The binder covered a face of its target, a DUF2283 domain-containing protein from Candidatus Roizmanbacteria, where β-strands present hydrophobic side chains and the surrounding loops carry charged ones. It was a helical minibinder of 94 residues.

Target sequence: MEKNIINTIQKSLPTLFTVIKKQKKNYFSVDYDNEADVMYIAFDENKKAGDTEVYSDDILVRRRDNDLVGLTVLHASSLLKHN

Starting binder: MSREERMRVLFPEMSRYLAENPHKSPNAAFRLFRRLLDVFGMTEAESRAAMLGAALALDLRDSDEGRRLSPEELERRILEIFRRRYERWKRRNQ

In silico complex, binder last:
Amino acid sequence: MEKNIINTIQKSLPTLFTVIKKQKKNYFSVDYDNEADVMYIAFDENKKAGDTEVYSDDILVRRRDNDLVGLTVLHASSLLKHN
Amino acid sequence: MSREERMRVLFPEMSRYLAENPHKSPNAAFRLFRRLLDVFGMTEAESRAAMLGAALALDLRDSDEGRRLSPEELERRILEIFRRRYERWKRRNQ
Repeated sequence: MEKNIINTIQKSLPTLFTVIKKQKKNYFSVDYDNEADVMYIAFDENKKAGDTEVYSDDILVRRRDNDLVGLTVLHASSLLKHN
Repeated sequence: MSREERMRVLFPEMSRYLAENPHKSPNAAFRLFRRLLDVFGMTEAESRAAMLGAALALDLRDSDEGRRLSPEELERRILEIFRRRYERWKRRNQ
């Protein structure tokens, strides 16, 4: 079981690292609330947002001074491809 | 209860909750609103539109601008967010 989780994460590391390097903040956190089914992604330890923009029906983008600081992902379980 | 009647009741109540409870976390609000939308029998698509409005409303409430608004002004601004997102969803699904 743990081996499958590690392999899954390993496949995502190149993509994740590219995102982290592009943000230049050297910070990345994921917080998931199972009851609300909302996932929060932060690219900055300072989570104060300046502006929020709707990216899609389930994704909001938070920015501060044109810097991407986070995402709010609604209905996060829908990211799973199974019906 | 018709969809319009549900919206007429639900969005003002959600807006009042957010404006009157600035100490309640976004997670607590999202949990409550998911339950309210279920109780009111909203479809999954309608619930997505409402939850998008809730996320925008929470970001306003917790912003520097939102913190400077009176509770009454904040409530009105939040209600407008809910209604605008719902109407945009309706037009796209006609």

All structures and binding changes here came from a computational model of the interface, not from measurement. Mutations always refer to the binder. Each variant was built on and compared with the reference, the best design up to that point.

The first variant was F30->Y + R67->E. F30, in helix 2, lay against target V38, Y40 and L74, while R67, in helix 4, had no steady partner. In predicted binding, this was an improvement over the starting design, and it became the reference. Y30 kept V38 and Y40, and E67 formed a salt bridge with target K48. Replacing a positive charge with a negative one near a lysine plausibly helped, though the two mutations were not separated.

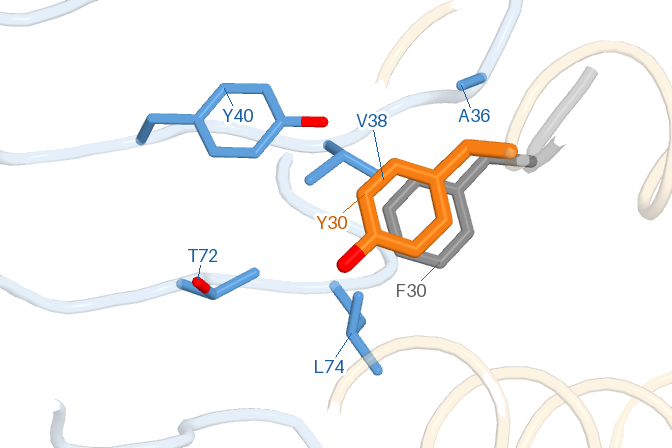
F30->Y near target V38, Y40 and L74, with the old side chain gray, the new one orange and target residues blue. Each close-up shows one of several predicted models, with close polar atoms joined by dashes; the text counts only contacts that most of the models share.

R85->Q changed a helix 5 residue that only grazed target V54. With it in place, predicted binding rose, and the mutation was kept. Q85 grazed V54 just as lightly, so the contacts did not explain the gain.

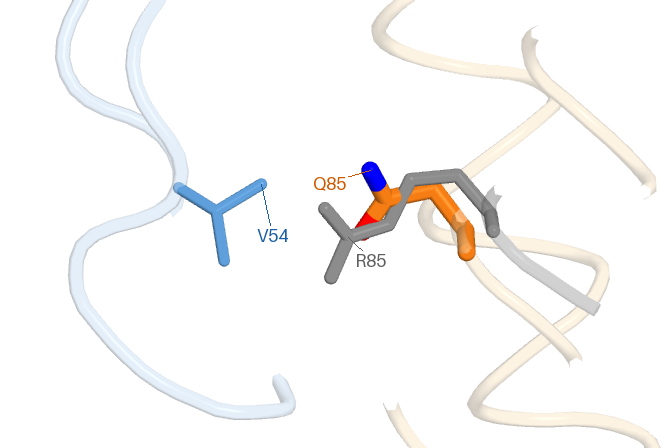
R85->Q beside target V54.

K24->I + D59->N paired a loop residue lacking steady contacts with a helix 3 aspartate that hydrogen-bonded to target T52 and formed a salt bridge with target R62. When this was modeled, the complex was greatly destabilized, and no reliable binding geometry emerged. Asparagine can hydrogen-bond but has no charge, so losing the attraction to R62 was a possible cause.

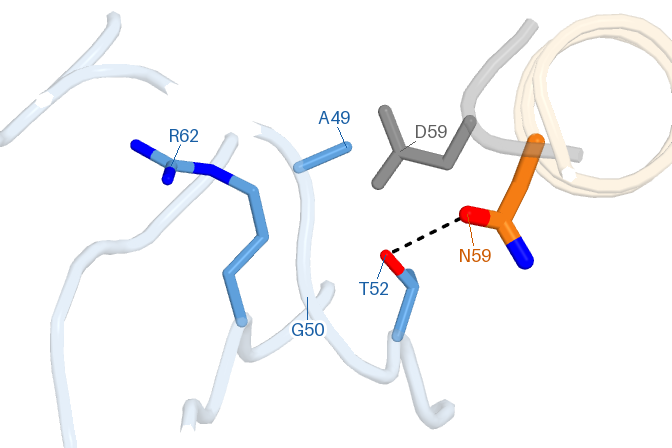
D59->N near target A49, T52 and R62.

In R31->H + S47->H + R92->H, R31 had formed salt bridges with target D33 and E35, R92 had paired with target D57, and S47 had no regular contact. The variant was predicted to weaken binding severely and could not be placed with confidence. Histidine is shorter than arginine and mostly neutral, so it probably served these acids poorly.

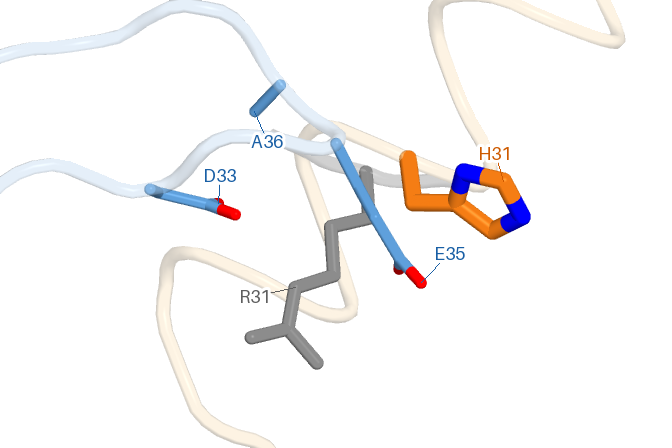
R31->H near target D33, E35 and A36.

D38->E + L52->A altered a helix 2 residue with no steady partner and a helix 3 leucine resting on target V54, D57, L60 and L74. The variant's predicted grip tightened, making it the new reference. E38 still had no partner, and A52 only brushed V54, L60 and L74. The contacts offered no reason for the gain, but suggested that leucine's bulk was dispensable here.

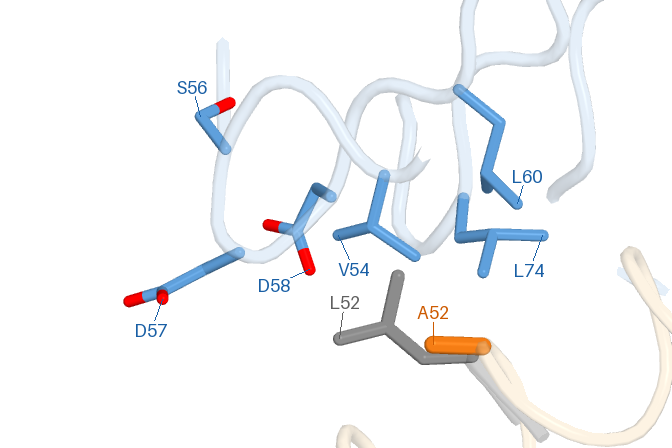
L52->A near target V54, D57, L60 and L74.

A55->L + D64->R changed a helix 3 alanine against target L60 and a helix 4 aspartate paired with target K48. In predicted binding, this was a long step backward, with no trustworthy structure of the complex. Leucine may have crowded a tight spot, and arginine may have repelled the lysine.

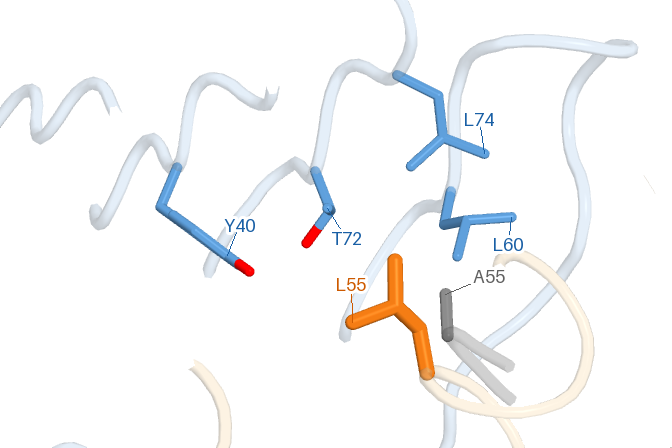
A55->L near target Y40, L60 and L74.

D64->A + E67->A replaced both acids that paired with target K48. With these alanines in place, predicted binding fell steeply. Neither held on to the target, and a new salt bridge from binder E44 to target K81 did not compensate. Negative charge beside K48 therefore appeared important, although the share of each acid remained unknown.

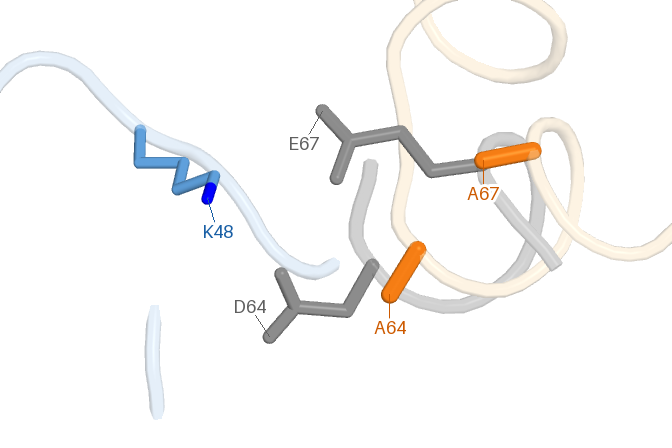
D64->A + E67->A beside target K48.

A55->F + Q85->W put aromatic rings where alanine had met target L60 and glutamine had skimmed target V54. The modeled complex was strongly destabilized, its arrangement left uncertain. As with leucine, position 55 may have lacked room, though the tryptophan could also have interfered.

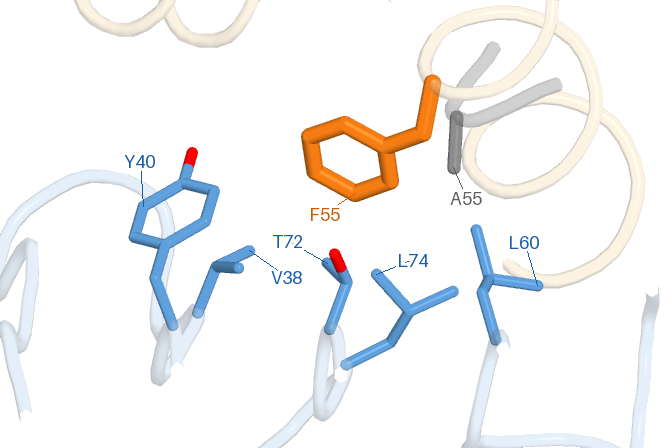
A55->F near target V38, Y40, L60 and L74.

Y30->N + R31->K + E67->D involved the ring then lying on target V38, Y40 and L74, the arginine bridging target D33 and E35, and the glutamate facing target K48. It was predicted to weaken binding greatly, and gave no dependable docked structure. Asparagine offers little hydrophobic surface, and the other mutations preserved charge but shortened reach. Any of them could have contributed.

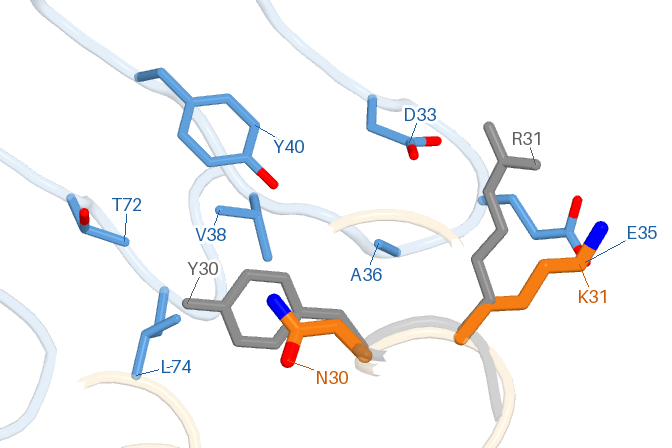
Y30->N + R31->K, overlaid on the earlier design's pose, near target D33, E35, V38 and Y40.

In L56->E + D59->I, the leucine had covered target T52, V54 and L60, and the aspartate had engaged target T52 and R62. The predicted grip loosened drastically, and the binder's placement became unreliable. The variant put a charge against hydrophobic residues and a hydrocarbon against polar ones, probably a mismatch at both sites.

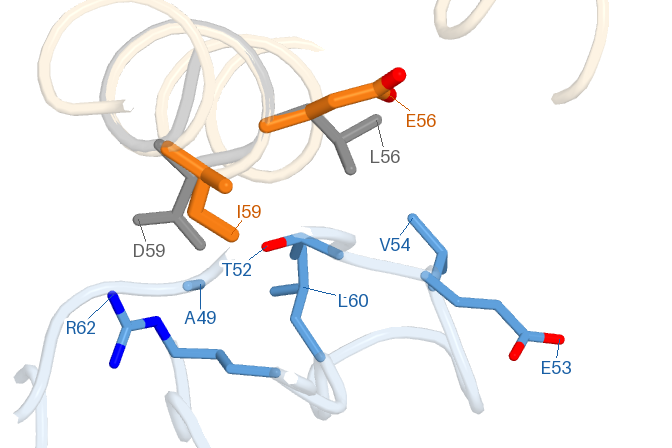
L56->E + D59->I, overlaid on the earlier design's pose, near target T52, V54, L60 and R62.

S63->F changed a loop serine in slight contact with target K48 and A49. For predicted binding it was a major setback, with no convincing complex. Since it stood alone, this mutation accounted for the loss. The ring may have collided with the target loop or distorted the binder's turn into helix 4.

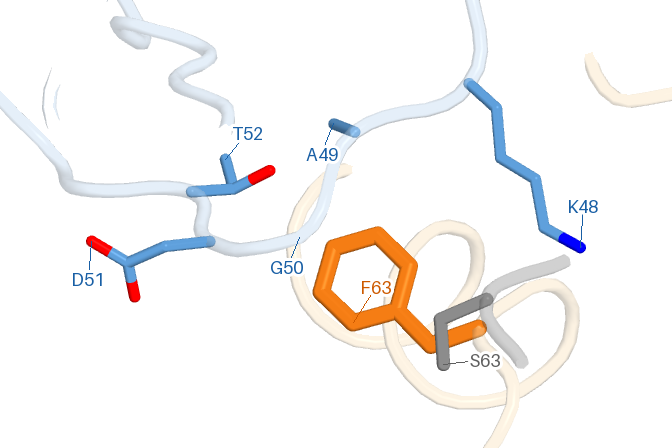
S63->F near target K48, A49 and T52.

N27->S + A52->L altered a helix 2 asparagine hydrogen-bonded to target D33 and Y40, and the alanine just reaching target V54, L60 and L74. Predicted binding stayed roughly level, and the reference was retained. L52 regained its earlier packing, while S27 bonded only to D33. Binder Y30 also lost target Y40, and binder R31 its salt bridge to D33. Gains and losses may have cancelled, or both mutations may have mattered little.

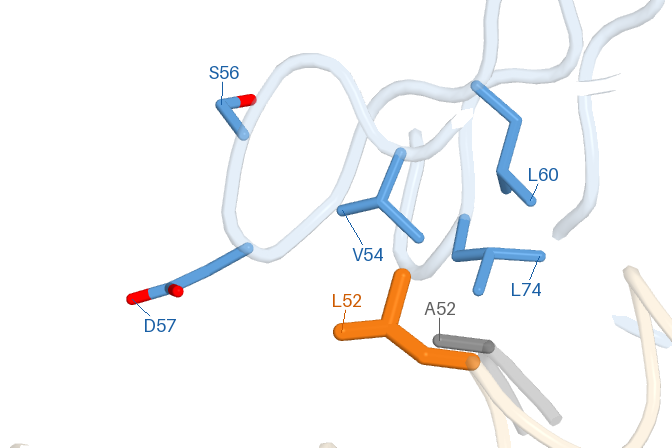
A52->L near target V54, D57, L60 and L74.

L56->I + D59->N returned to the leucine on target T52, V54 and L60 and the aspartate paired with target R62. In the model, the complex was heavily destabilized and had no well-defined geometry. The missing charge at 59 was again a suspect, though isoleucine's effect could not be separated from it.

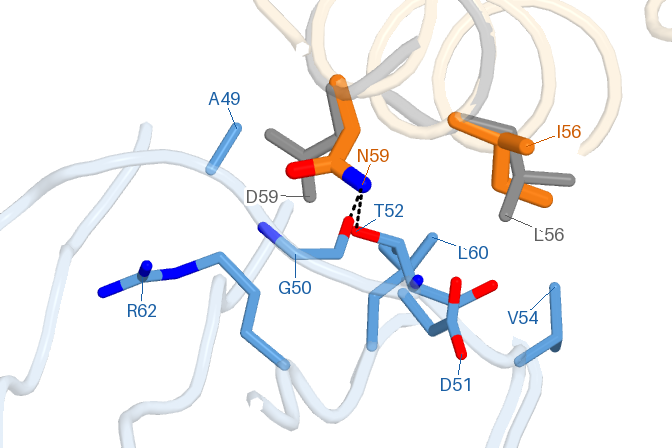
L56->I + D59->N near target T52, V54, L60 and R62.

In R35->N + D62->E + E67->Y, binder R35 had paired with target E35, binder D62 had lightly touched target K48, and E67 had formed a salt bridge with that lysine. The variant was predicted to weaken binding sharply, leaving its position on the target in doubt. Removing the charges at 35 and 67 was a likely cause.

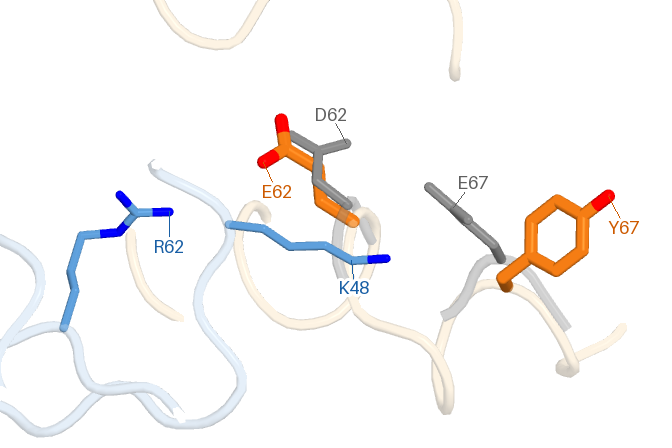
D62->E + E67->Y near target K48 and R62.

E46->L + A52->L + L56->I changed helix 3 at a glutamate without steady contacts, the alanine near target V54, L60 and L74, and the leucine on target T52, V54 and L60. The computed grip loosened greatly. L46 found no partner, L52 packed as before, and I56 kept only V54. Binder R48 gained a hydrogen bond to target S78, but binder D64 and E67 both lost target K48. The combination may have shifted the binder enough to break those salt bridges.

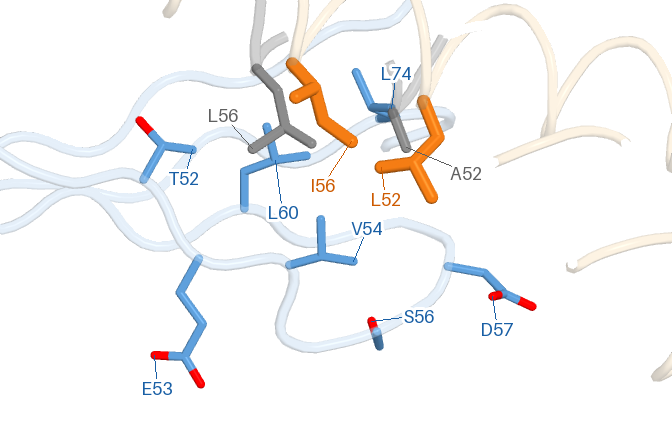
A52->L + L56->I near target V54, D57, L60 and L74.

R34->Y + D59->N replaced a helix 2 arginine lying on target A36 and the aspartate serving target T52 and R62. In predicted binding, it fell far behind the reference, and no credible pose was found. This fitted a need for charge at 59, although the tyrosine might also have fitted poorly beside A36.

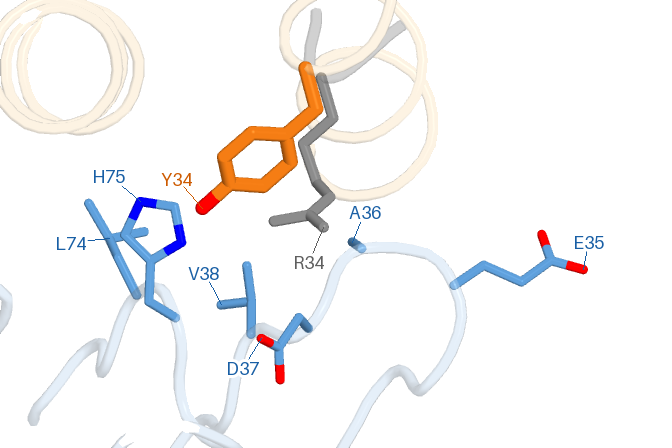
R34->Y near target E35, A36 and D37.

In P26->H + A52->R + L56->I, the helix 2 proline had skimmed target Y40, the alanine had brushed target V54, L60 and L74, and the leucine had covered target T52, V54 and L60. With these mutations in place, predicted binding rose, and the variant became the reference. H26 packed against Y40 and I56 against L60. R52 lay along V54 and reached target D57, forming a salt bridge and a backbone hydrogen bond. Elsewhere, binder R34 bonded to the backbone of target A36, while binder M51 left target H75.

Arginine plausibly suited this border between hydrophobic strand and acidic loop, since it has a hydrocarbon stem and a charged tip, but no mutation could be credited alone. Isoleucine at 56 was evidently acceptable in this setting.

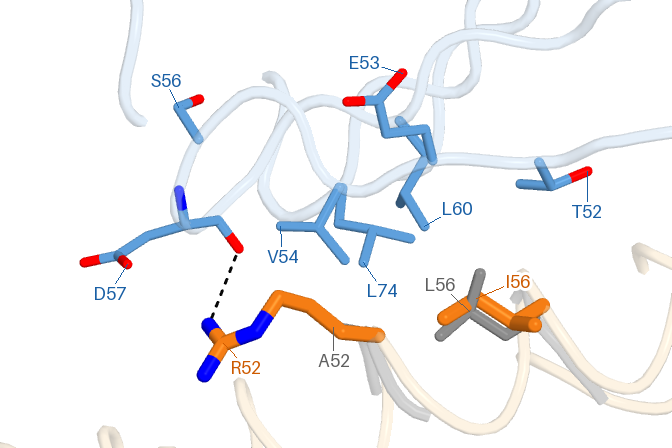
A52->R + L56->I near target V54, D57 and L60.

D59->N + E65->I changed the aspartate, now touching target A49, T52 and R62, and a helix 4 glutamate with no steady partner. The modeled complex was greatly destabilized. N59 kept the hydrogen bond to T52 and still touched R62, but the salt bridge was gone, and I65 made no lasting contact. Binder R52 gained target L74 as binder Y30 lost it. Every variant that neutralized position 59 fared far worse, which implicated its charge, although each carried another mutation.

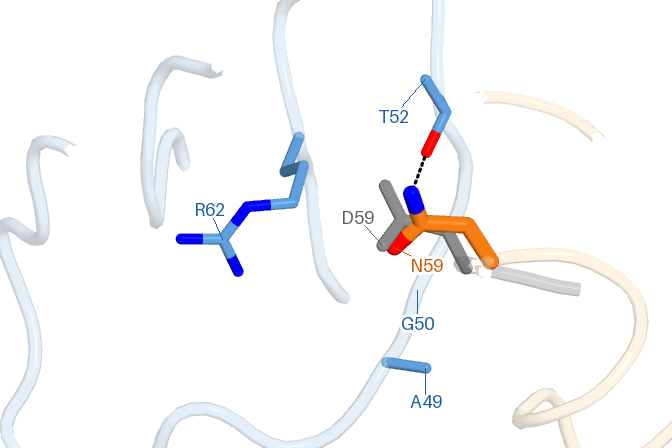
D59->N near target A49, T52 and R62.

The best design overall carried P26->H + F30->Y + D38->E + L52->R + L56->I + R67->E + R85->Q relative to the start. Its predicted binding was far better, and its interface was modeled with confidence.

Final binder: MSREERMRVLFPEMSRYLAENPHKSHNAAYRLFRRLLEVFGMTEAESRAAMRGAAIALDLRDSDEGERLSPEELERRILEIFRRQYERWKRRNQ

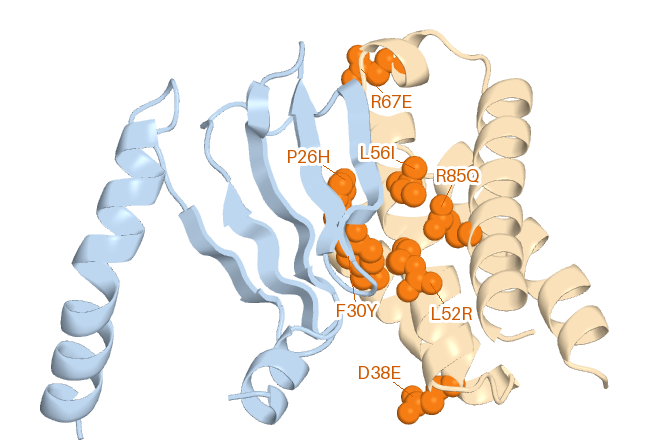
The final complex, with the target pale blue, the binder pale orange and side chains that differ from the start as orange spheres.

The predictions favored a closely fitted hydrophobic center ringed by complementary charges. In the center, that meant an aromatic ring at binder position 30 over target V38, Y40 and L74, with small A55 and an aliphatic residue at 56 against target L60. Binder H26 and N27 added contacts with target Y40.

Around the rim, the models favored acids at binder 59, facing target R62 and T52, and at 64 and 67, facing target K48. The target's own acids were met by binder arginines: R31 for D33 and E35, R48 for D58, and R52 and R92 for D57. Position 52 was flexible, as alanine and arginine each appeared in improved designs.

The predictions argued against neutralizing or reversing those binder acids, replacing R31 and R92 with histidine, putting charge at 56, and adding bulk at 55 or 63. Of these warnings, only the one against phenylalanine at 63 rested on a single mutation, and the rest were inferred from combinations.